Side-chain substitutions in a nanobody against phosphopantetheine adenylyltransferase

The target was a bacterial phosphopantetheine adenylyltransferase, an enzyme of coenzyme A biosynthesis. The site was a patch of helices and adjoining loops that mixed hydrophobic, polar and charged side chains. The binder was a nanobody of 117 residues. Every structure and outcome described here came from computational prediction rather than experimental measurement.

Target sequence: MGNAVIYPGSFDPPTEGHMNVIERASKVFDRVIVAVAINSTKQSVFTPDERVSLLKKIFKDNASIEVDKFEDRLLVDYAKSKKVNVIIRGLRTVSDYEFENQMSLANRKLAPNIEILFMMAESRYSHFSSSLIKEIARLGGPVEGMLDPSIAKKLKEKLLK

Starting nanobody: QVQLQESGGGLVQAGGSLRLSCKASGIVSDIHYTTWYRQAPGKERELVALITSAGLRVTVDSVKGRFTISRDNVQNTVYLEMNNLKPEDTAVYYCNANVFVGDPNYWGQGTQVTVSS

Modelled complex:
């Protein structure tokens, strides 16, 4: 049962900010589960399987990192099913903290044995959400430095259709 | 919540200019970026330009050099300066604000721009 953690997100697409958090977590925890959350009520650019595949390709040489997906379940129930008691979330702004704290209090009531830890985003990534990056790409703007080059290429192909 | 009000549309001759305004009210400090869209009759809505709270600006190639997006932080207003207007610029123009927390989008009701030949 080593030191394991879950890092959940939509990853649509995975960004350099996401990669930074995953890499940093892998230096602190023995096992990082990057968990693609499937939100059936949101439009996505990449399918869940595509998002898992992109992440697996990027981290193929790091045995500490595994990639999974989950659908239509509470995050804490997913964590219980993986026998992992620690979840990490990224924070970019003070407003992120206020929102995440409210969600954490709800999750603690549901699953008091699961700890939620926060990892502060590096400043160079704090302004680039997946949503903003998709809009920039739709406008034909540059996304280099915000996304892995292979992901940027696939994003542009998806948005041309 | 954020509420958006567009203004500045109207009828103009080809070659003319208009300045659209998108005034934001409510919890405006949470706005991450603001986008102008347009929709011509019988066509899909398309992106025109975007400005982030950090000042990054991007415009679509078809209007590059003619349209400029800017922001006034005191008035909480985003502008779209439209120059050398063409009949194909005729559309309803909408502004949209994306907010950091929860990543929601808020829409204005739109303002009509009509460019006569």
């Amino acid at each position: 049962m080593g030191n394991a953690v879950i890092y959940p997100g939509s990853f649509d697409p995975p960004t350099e900010g996401h990669m930074n958090v995953i890499e940093r977590a892998s230096k602190v925890f023995d096992r990082v589960i990057v968990a693609v959350a499937i939100n059936s009520t949101k439009q996505s650019v990449f399918t869940p399987d595509e998002r898992v595949s992109l992440l697996k390709k990027i981290f193929k040489d790091n045995a500490s990192i595994e990639v999974d997906k989950f659908e239509d379940r509470l995050l804490v129930d997913y964590a219980k099913s993986k026998k992992v008691n620690v979840i990490i979330r990224g924070l970019r702004t003070v407003s992120d903290y206020e929102f995440e704290n409210q969600m954490s209090l709800a999750n603690r009531k549901l699953a008091p044995n699961i700890e939620i830890l926060f990892m502060m985003a590096e400043s160079r990534y704090s302004h680039f959400s997946s949503s903003l990056i998709k809009e920039i790409a739709r406008l034909g703007g540059p996304v280099e430095g915000m996304l892995d080059p292979s992901i940027a290429k696939k994003l542009k192909e998806k948005l041309l259709k | 919540q954020v509420q958006l009000q567009e203004s500045g549309g109207g009828l103009v001759q080809a070659g003319g200019s208009l300045r659209l305004s998108c005034k934001a009210s409510g919890i405006v400090s949470d706005i991450h970026y603001t986008t102008w869209y347009r929709q011509a009759p019988g066509k899909e809505r398309e992106l025109v330009a975007l400005i982030t709270s950090a000042g990054l600006r991007v415009t679509v190639d078809s209007v590059k050099g003619r349209f400029t997006i800017s922001r006034d932080n005191v008035q909480n207003t985003v502008y779209l300066e439209m120059n050398n207007l063409k009949p194909e610029d005729t559309a309803v123009y909408y502004c949209n604000a994306n907010v950091f927390v929860g990543d929601p989008n808020y829409w204005g009701q739109g303002t009509q721009v009509t460019v006569s030949s």

Residues were numbered sequentially along each chain, without an antibody numbering scheme. All substitutions were made in the binder, and each variant was built from and compared with the current lead, initially the starting nanobody.

Round 1. Y33R, L50V and N98H together were predicted to fall far behind the current lead. The binder's Tyr33, in CDR1, had packed against target Leu132 and Glu135 and hydrogen-bonded to the backbone of Ser131. Its Leu50, in CDR2, had met Leu132, Glu135 and Leu139, while Asn98, in CDR3, only grazed Ser131. The variant had no reliable binding pose, so its contacts could not be read. Losing a ring and shortening the leucine may have loosened the packing around Leu132.

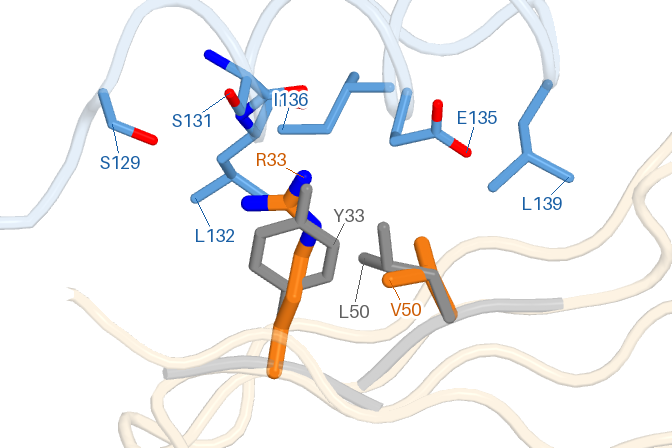
Y33R and L50V are overlaid on the earlier pose near target Ser131, Leu132, Glu135 and Leu139, with old side chains gray, new ones orange and target residues blue. Here and below, any dashes link polar atoms that lie close in one sampled model; a bond that most other predictions lack is treated as absent in the text.

Round 2. For H32K with V58Y, the prediction was a large loss of binding. In CDR1, His32 had rested on target Leu132 and hydrogen-bonded to the backbone of His127; in CDR2, Val58 had lain against Ile136 and Leu139. No convincing complex emerged. Flexible lysine may have been a poor replacement for a compact ring, or tyrosine too large for the valine's place.

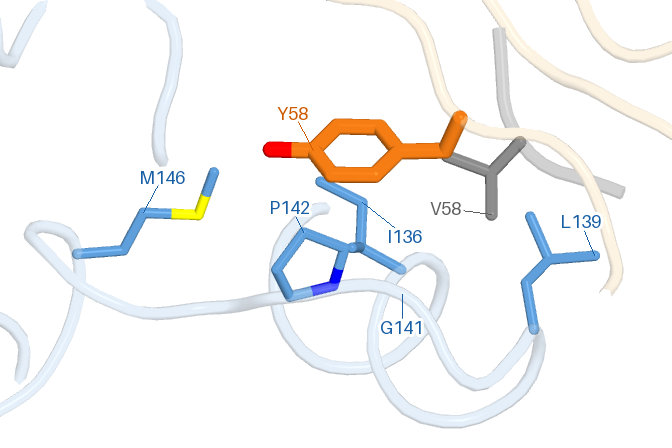
V58Y is shown beside target Ile136, Leu139 and Met146.

Round 3. In the model, T35R, L50F and D103Y left the nanobody much worse at binding. Thr35, in CDR1, had made no steady target contact, whereas Asp103, in CDR3, had hydrogen-bonded to target Ser131. All three replacements added bulk, including at Leu50's position against target Leu132 and Leu139. Crowding was plausible, but without a dependable pose it could not be located.

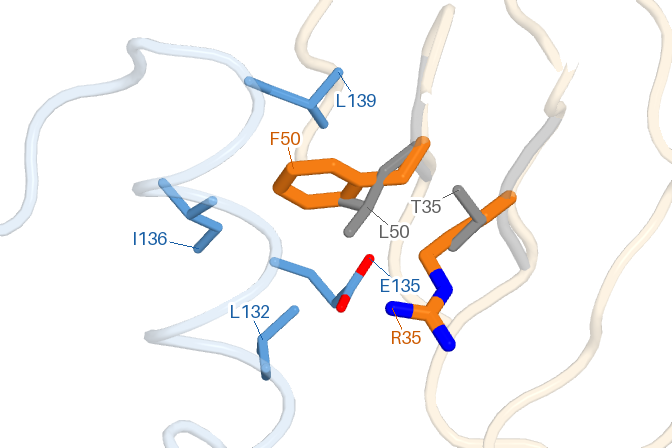
L50F and T35R are overlaid on the earlier pose near target Leu132, Glu135, Ile136 and Leu139.

Round 4. Evaluation of Y33I, V101K and D103H indicated that they would severely hurt binding. The binder's Val101, in CDR3, had packed against target Ser95 and Phe99. Lysine brought a positive charge to that contact, while isoleucine removed Tyr33's ring and hydroxyl, and histidine replaced the carboxylate that had bonded to target Ser131. The variant could not be placed with confidence, and any of these changes might have been responsible.

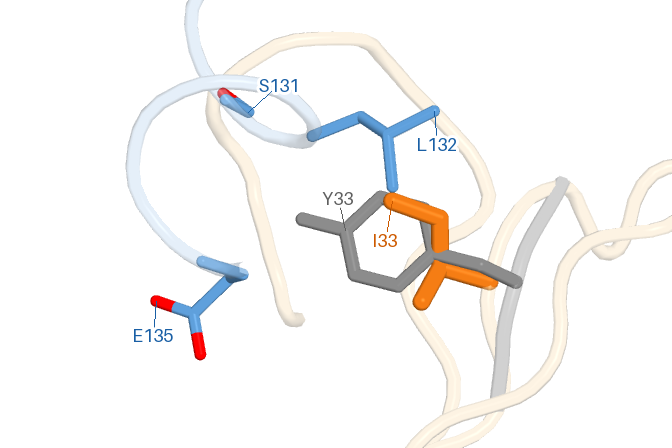
Y33I is overlaid on the earlier pose beside target Ser131, Leu132 and Glu135.

Round 5. V101A with D103I ranked as a heavy loss for predicted binding. Alanine offered less surface to target Ser95 and Phe99 than valine had, and isoleucine could not reproduce Asp103's hydrogen bond to target Ser131. The pose became uncertain, perhaps because two CDR3 contacts were weakened at once.

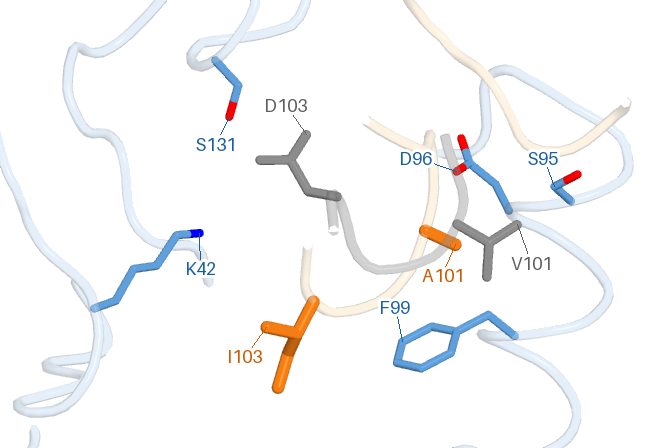
V101A and D103I are shown with target Ser95, Phe99 and Ser131.

Round 6. A variant carrying D30N, H32T and T52Y was expected to trail the current lead by a wide margin. Asp30, in CDR1, had hydrogen-bonded to target Ser95, and both His32 and CDR2's Thr52 had touched target Leu132. Asparagine could in principle still form a hydrogen bond, but the other substitutions shrank one neighbor of Leu132 and greatly enlarged another. This may explain why no well-defined pose was found.

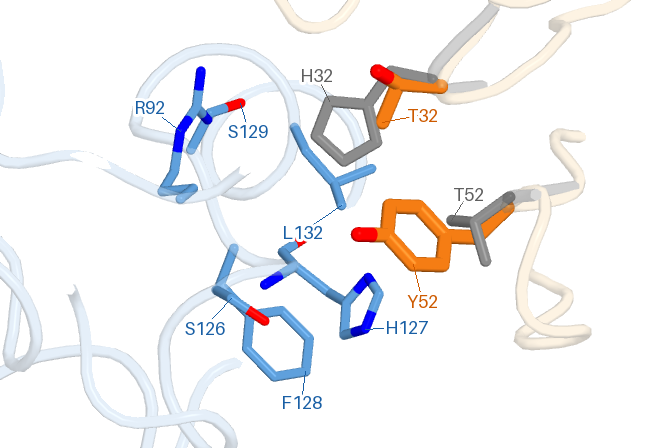
T52Y and H32T are overlaid on the earlier pose near target His127, Phe128, Ser129 and Leu132.

Round 7. The computed verdict on H32L with Y33I was sharply reduced binding. Both CDR1 rings became aliphatic side chains unable to form hydrogen bonds, where the original residues had bonded to the backbone of target His127 and Ser131. No trustworthy pose remained, suggesting that hydrophobicity alone was not enough beside target Leu132.

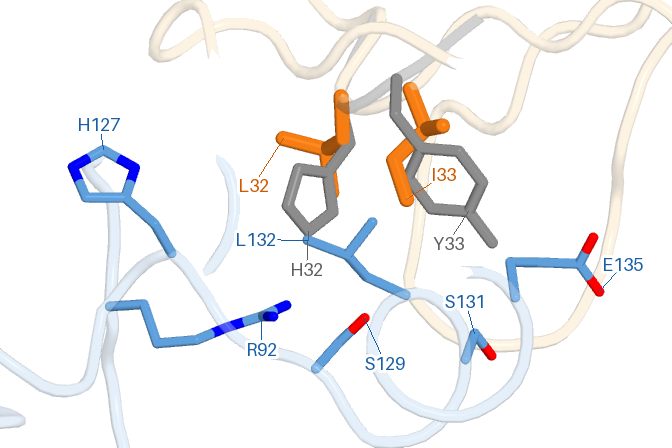
Y33I and H32L are overlaid on the earlier pose near target His127, Ser131, Leu132 and Glu135.

Round 8. As modelled, D30H, F100W and V101Q made the nanobody a better binder. His30 packed against target Ser95 and hydrogen-bonded to Glu98, replacing the aspartate's bond to Ser95. In CDR3, Phe100 had touched only target Thr93, but the larger tryptophan also reached Arg92, Ser95 and His127. Gln101 kept the contact with target Phe99 and added a hydrogen bond to Asp96. Elsewhere, His32 exchanged its bond to the His127 backbone for one to target Ser129, and Asp103 lost its bond to Ser131. Broader packing and new partners for two target carboxylates probably helped, although no substitution could be credited alone. All three were carried forward in the new current lead.

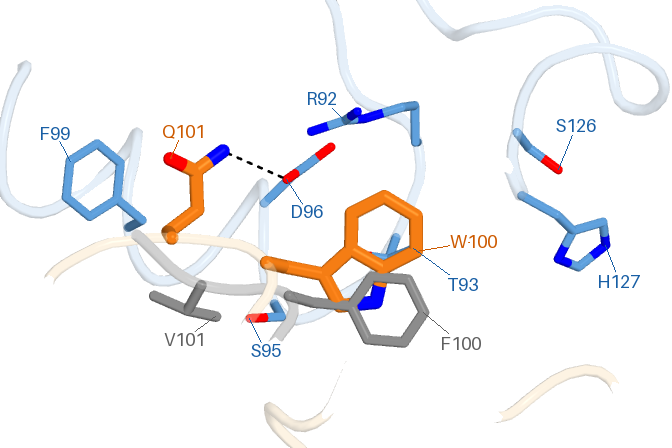
F100W and V101Q are shown with target Arg92, Thr93, Ser95, Asp96, Phe99 and His127.

Round 9. L50Y, V58L and Q101V were predicted to finish far below the current lead. In that lead, Leu50 and Val58 both touched target Ile136 and Leu139, so enlarging them together may have overfilled a shared space. Restoring valine at position 101 also removed the amide that had bonded to target Asp96. The variant gave no reliable pose in which to separate these effects.

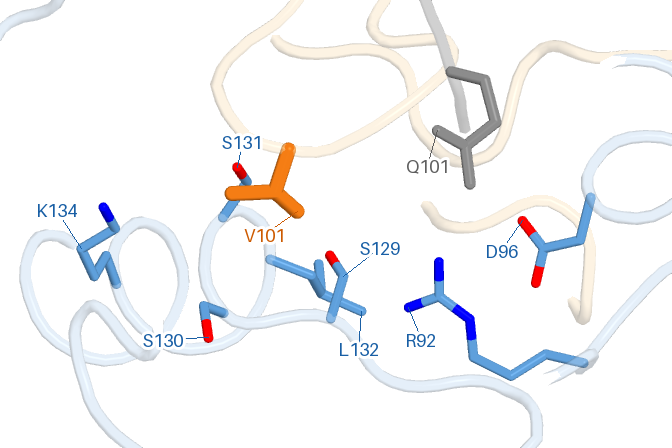
Q101V is overlaid on the earlier pose with target Arg92, Asp96 and Ser131.

Round 10. For Y33K, L50E and V58P, the forecast was much weaker binding. Charged side chains replaced two residues that had packed against target Leu132 and Glu135, and the new glutamate risked repelling Glu135. Proline constrained the binder's backbone where valine had met target Ile136 and Leu139. These were plausible liabilities, though the complex was too uncertain to confirm them.

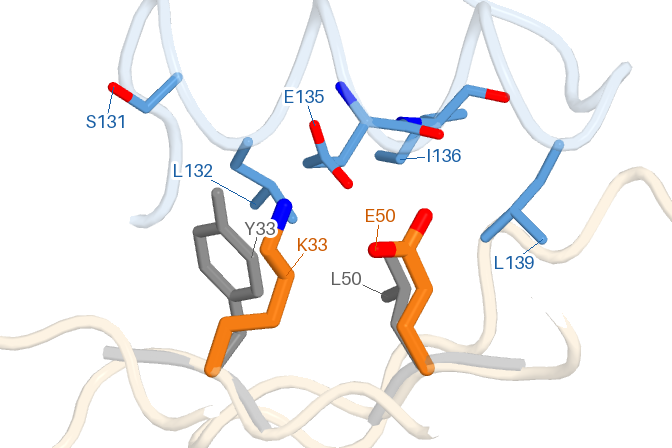
L50E and Y33K are overlaid on the earlier pose near target Leu132, Glu135, Ile136 and Leu139.

Round 11. In the model, H30W with L50I made binding far worse. Trp30 preserved the histidine's contacts with target Ser95 and Glu98. Ile50 still met target Glu135, Ile136 and Leu139 but no longer reached Leu132, possibly because isoleucine branches closer to the backbone. Meanwhile, the binder's Val60 gained contact with target Leu139, and Asp103 recovered its bond to Ser131. The lost Leu132 contact may have mattered, but the contacts did not explain so large a decline.

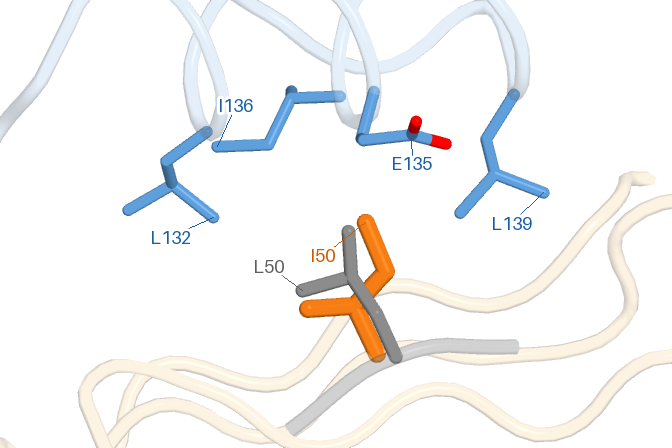
L50I is shown beside target Leu132, Glu135, Ile136 and Leu139.

Round 12. On evaluation, Y33W with L56F neither clearly helped nor hurt predicted binding. Trp33 packed against target Ser131, Leu132 and Glu135, as tyrosine had. In CDR2, Leu56 had only brushed target Ile136, whereas phenylalanine packed against Phe128, Ile136 and Met146. Both rings seemed to be accommodated, but the added contact brought no net advantage, and neither substitution was retained.

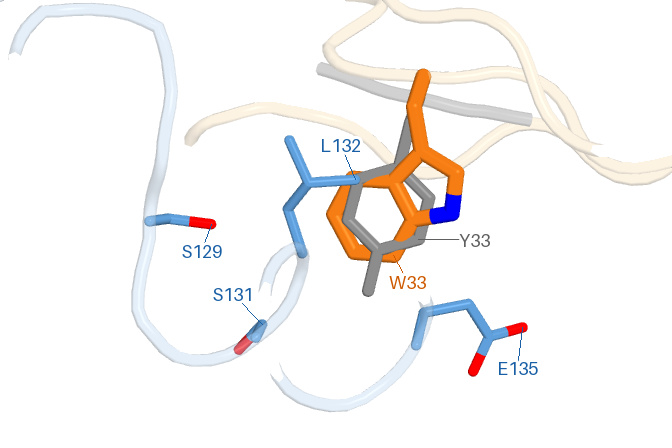
Y33W is shown with target Ser131, Leu132 and Glu135.

Round 13. T52S with L56I ranked as a gain for predicted binding. Ser52, one methyl group smaller than threonine, still packed against target Leu132. Ile56 lightly touched target Leu132, Ile136 and Met146, where leucine had grazed only Ile136. CDR2 may have fitted more comfortably, but these small contact changes did not clearly account for the improvement. The variant became the current lead, with both substitutions carried forward.

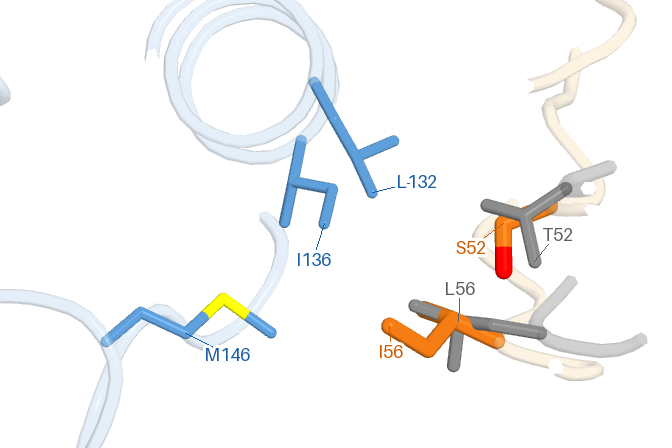
L56I and T52S are shown near target Leu132, Ile136 and Met146.

Round 14. Y33F, W100P and Q101V were expected to come out behind the current lead. Phe33 kept the tyrosine's packing but, lacking its hydroxyl, made no hydrogen bond to the backbone of target Ser131. Pro100 merely skimmed target Arg92, Ser95 and Asp96, giving up the tryptophan's broad contact. Val101 retained target Phe99 but lost the bond to Asp96. Any of these losses could have contributed.

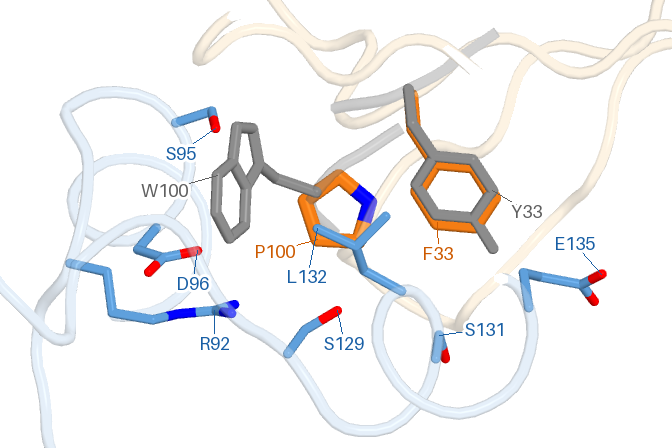
W100P and Y33F are shown with target Arg92, Ser95, Ser131, Leu132 and Glu135.

Round 15. The prediction for Q101V with P104A was essentially unchanged binding. Val101 gave up the bond to target Asp96 but packed against Ser95 and Phe99. Position 104, in CDR3, made no steady contact as either proline or alanine. The binder's Asp103 gained a salt bridge to target Lys42 and a hydrogen bond to Ser131, which may have compensated. The Asp96 bond thus appeared dispensable here, suggesting that Q101V alone did not explain the declines in rounds 9 and 14. The current lead was kept.

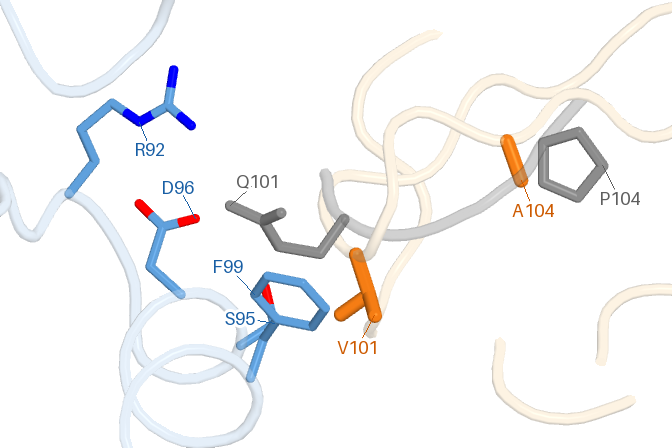
Q101V and P104A are shown with target Ser95, Asp96 and Phe99.

Round 16. As modelled, H32Q with L50K left the nanobody much poorer at binding. His32 had packed against target Phe128 and Leu132 and hydrogen-bonded to Ser129; glutamine remained polar but lacked the ring. Lysine placed a charge where Leu50 had met target Leu132 and Leu139, albeit near Glu135. No credible pose resulted, perhaps because both substitutions disturbed the packing around Leu132.

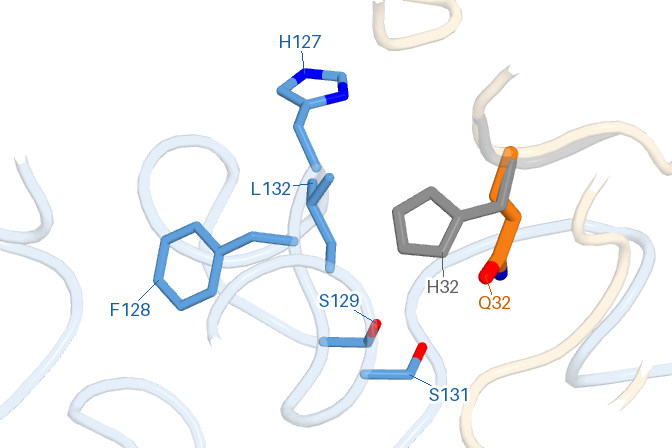
H32Q is overlaid on the earlier pose near target Phe128, Ser129 and Leu132.

The best design overall was that of round 13, carrying D30H, T52S, L56I, F100W and V101Q. It had a confidently modelled interface and was predicted to bind far better than the starting nanobody.

Final nanobody: QVQLQESGGGLVQAGGSLRLSCKASGIVSHIHYTTWYRQAPGKERELVALISSAGIRVTVDSVKGRFTISRDNVQNTVYLEMNNLKPEDTAVYYCNANVWQGDPNYWGQGTQVTVSS

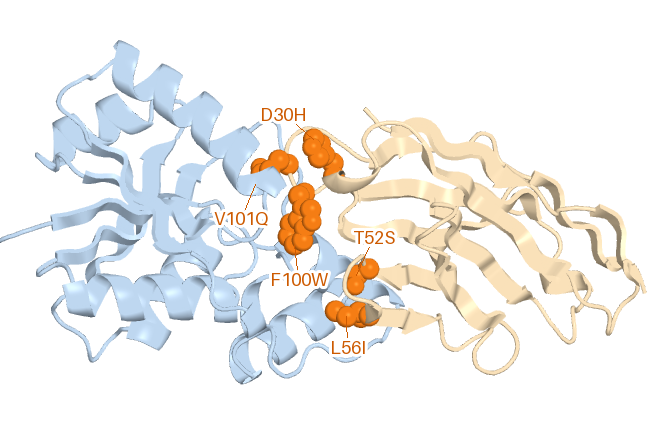
The whole final complex is shown with the target pale blue, the binder pale orange and the side chains that differ from the start as orange spheres.

The predictions favored a close, largely uncharged fit over target Leu132, Ile136 and Leu139. On the binder, this meant histidine at 32, an aromatic ring at 33 (tyrosine, with tryptophan tolerated), leucine at 50 and valine at 58, supported by framework Leu47 against target Arg138 and Leu139. Small Ser52 paired with Ile56 was also preferred. At the more polar part of the site, the favored combination was His30 bonding to target Glu98, a broad Trp100 ring across Arg92, Thr93, Ser95 and His127, and glutamine at 101 against Phe99, with valine a workable alternative.

The predictions argued against removing the ring at 33 or replacing His32, Leu50 or Val58, even conservatively, since every variant that did so fared far worse. Because substitutions were always made in groups, these preferences were inferences from combinations rather than separate results for each position.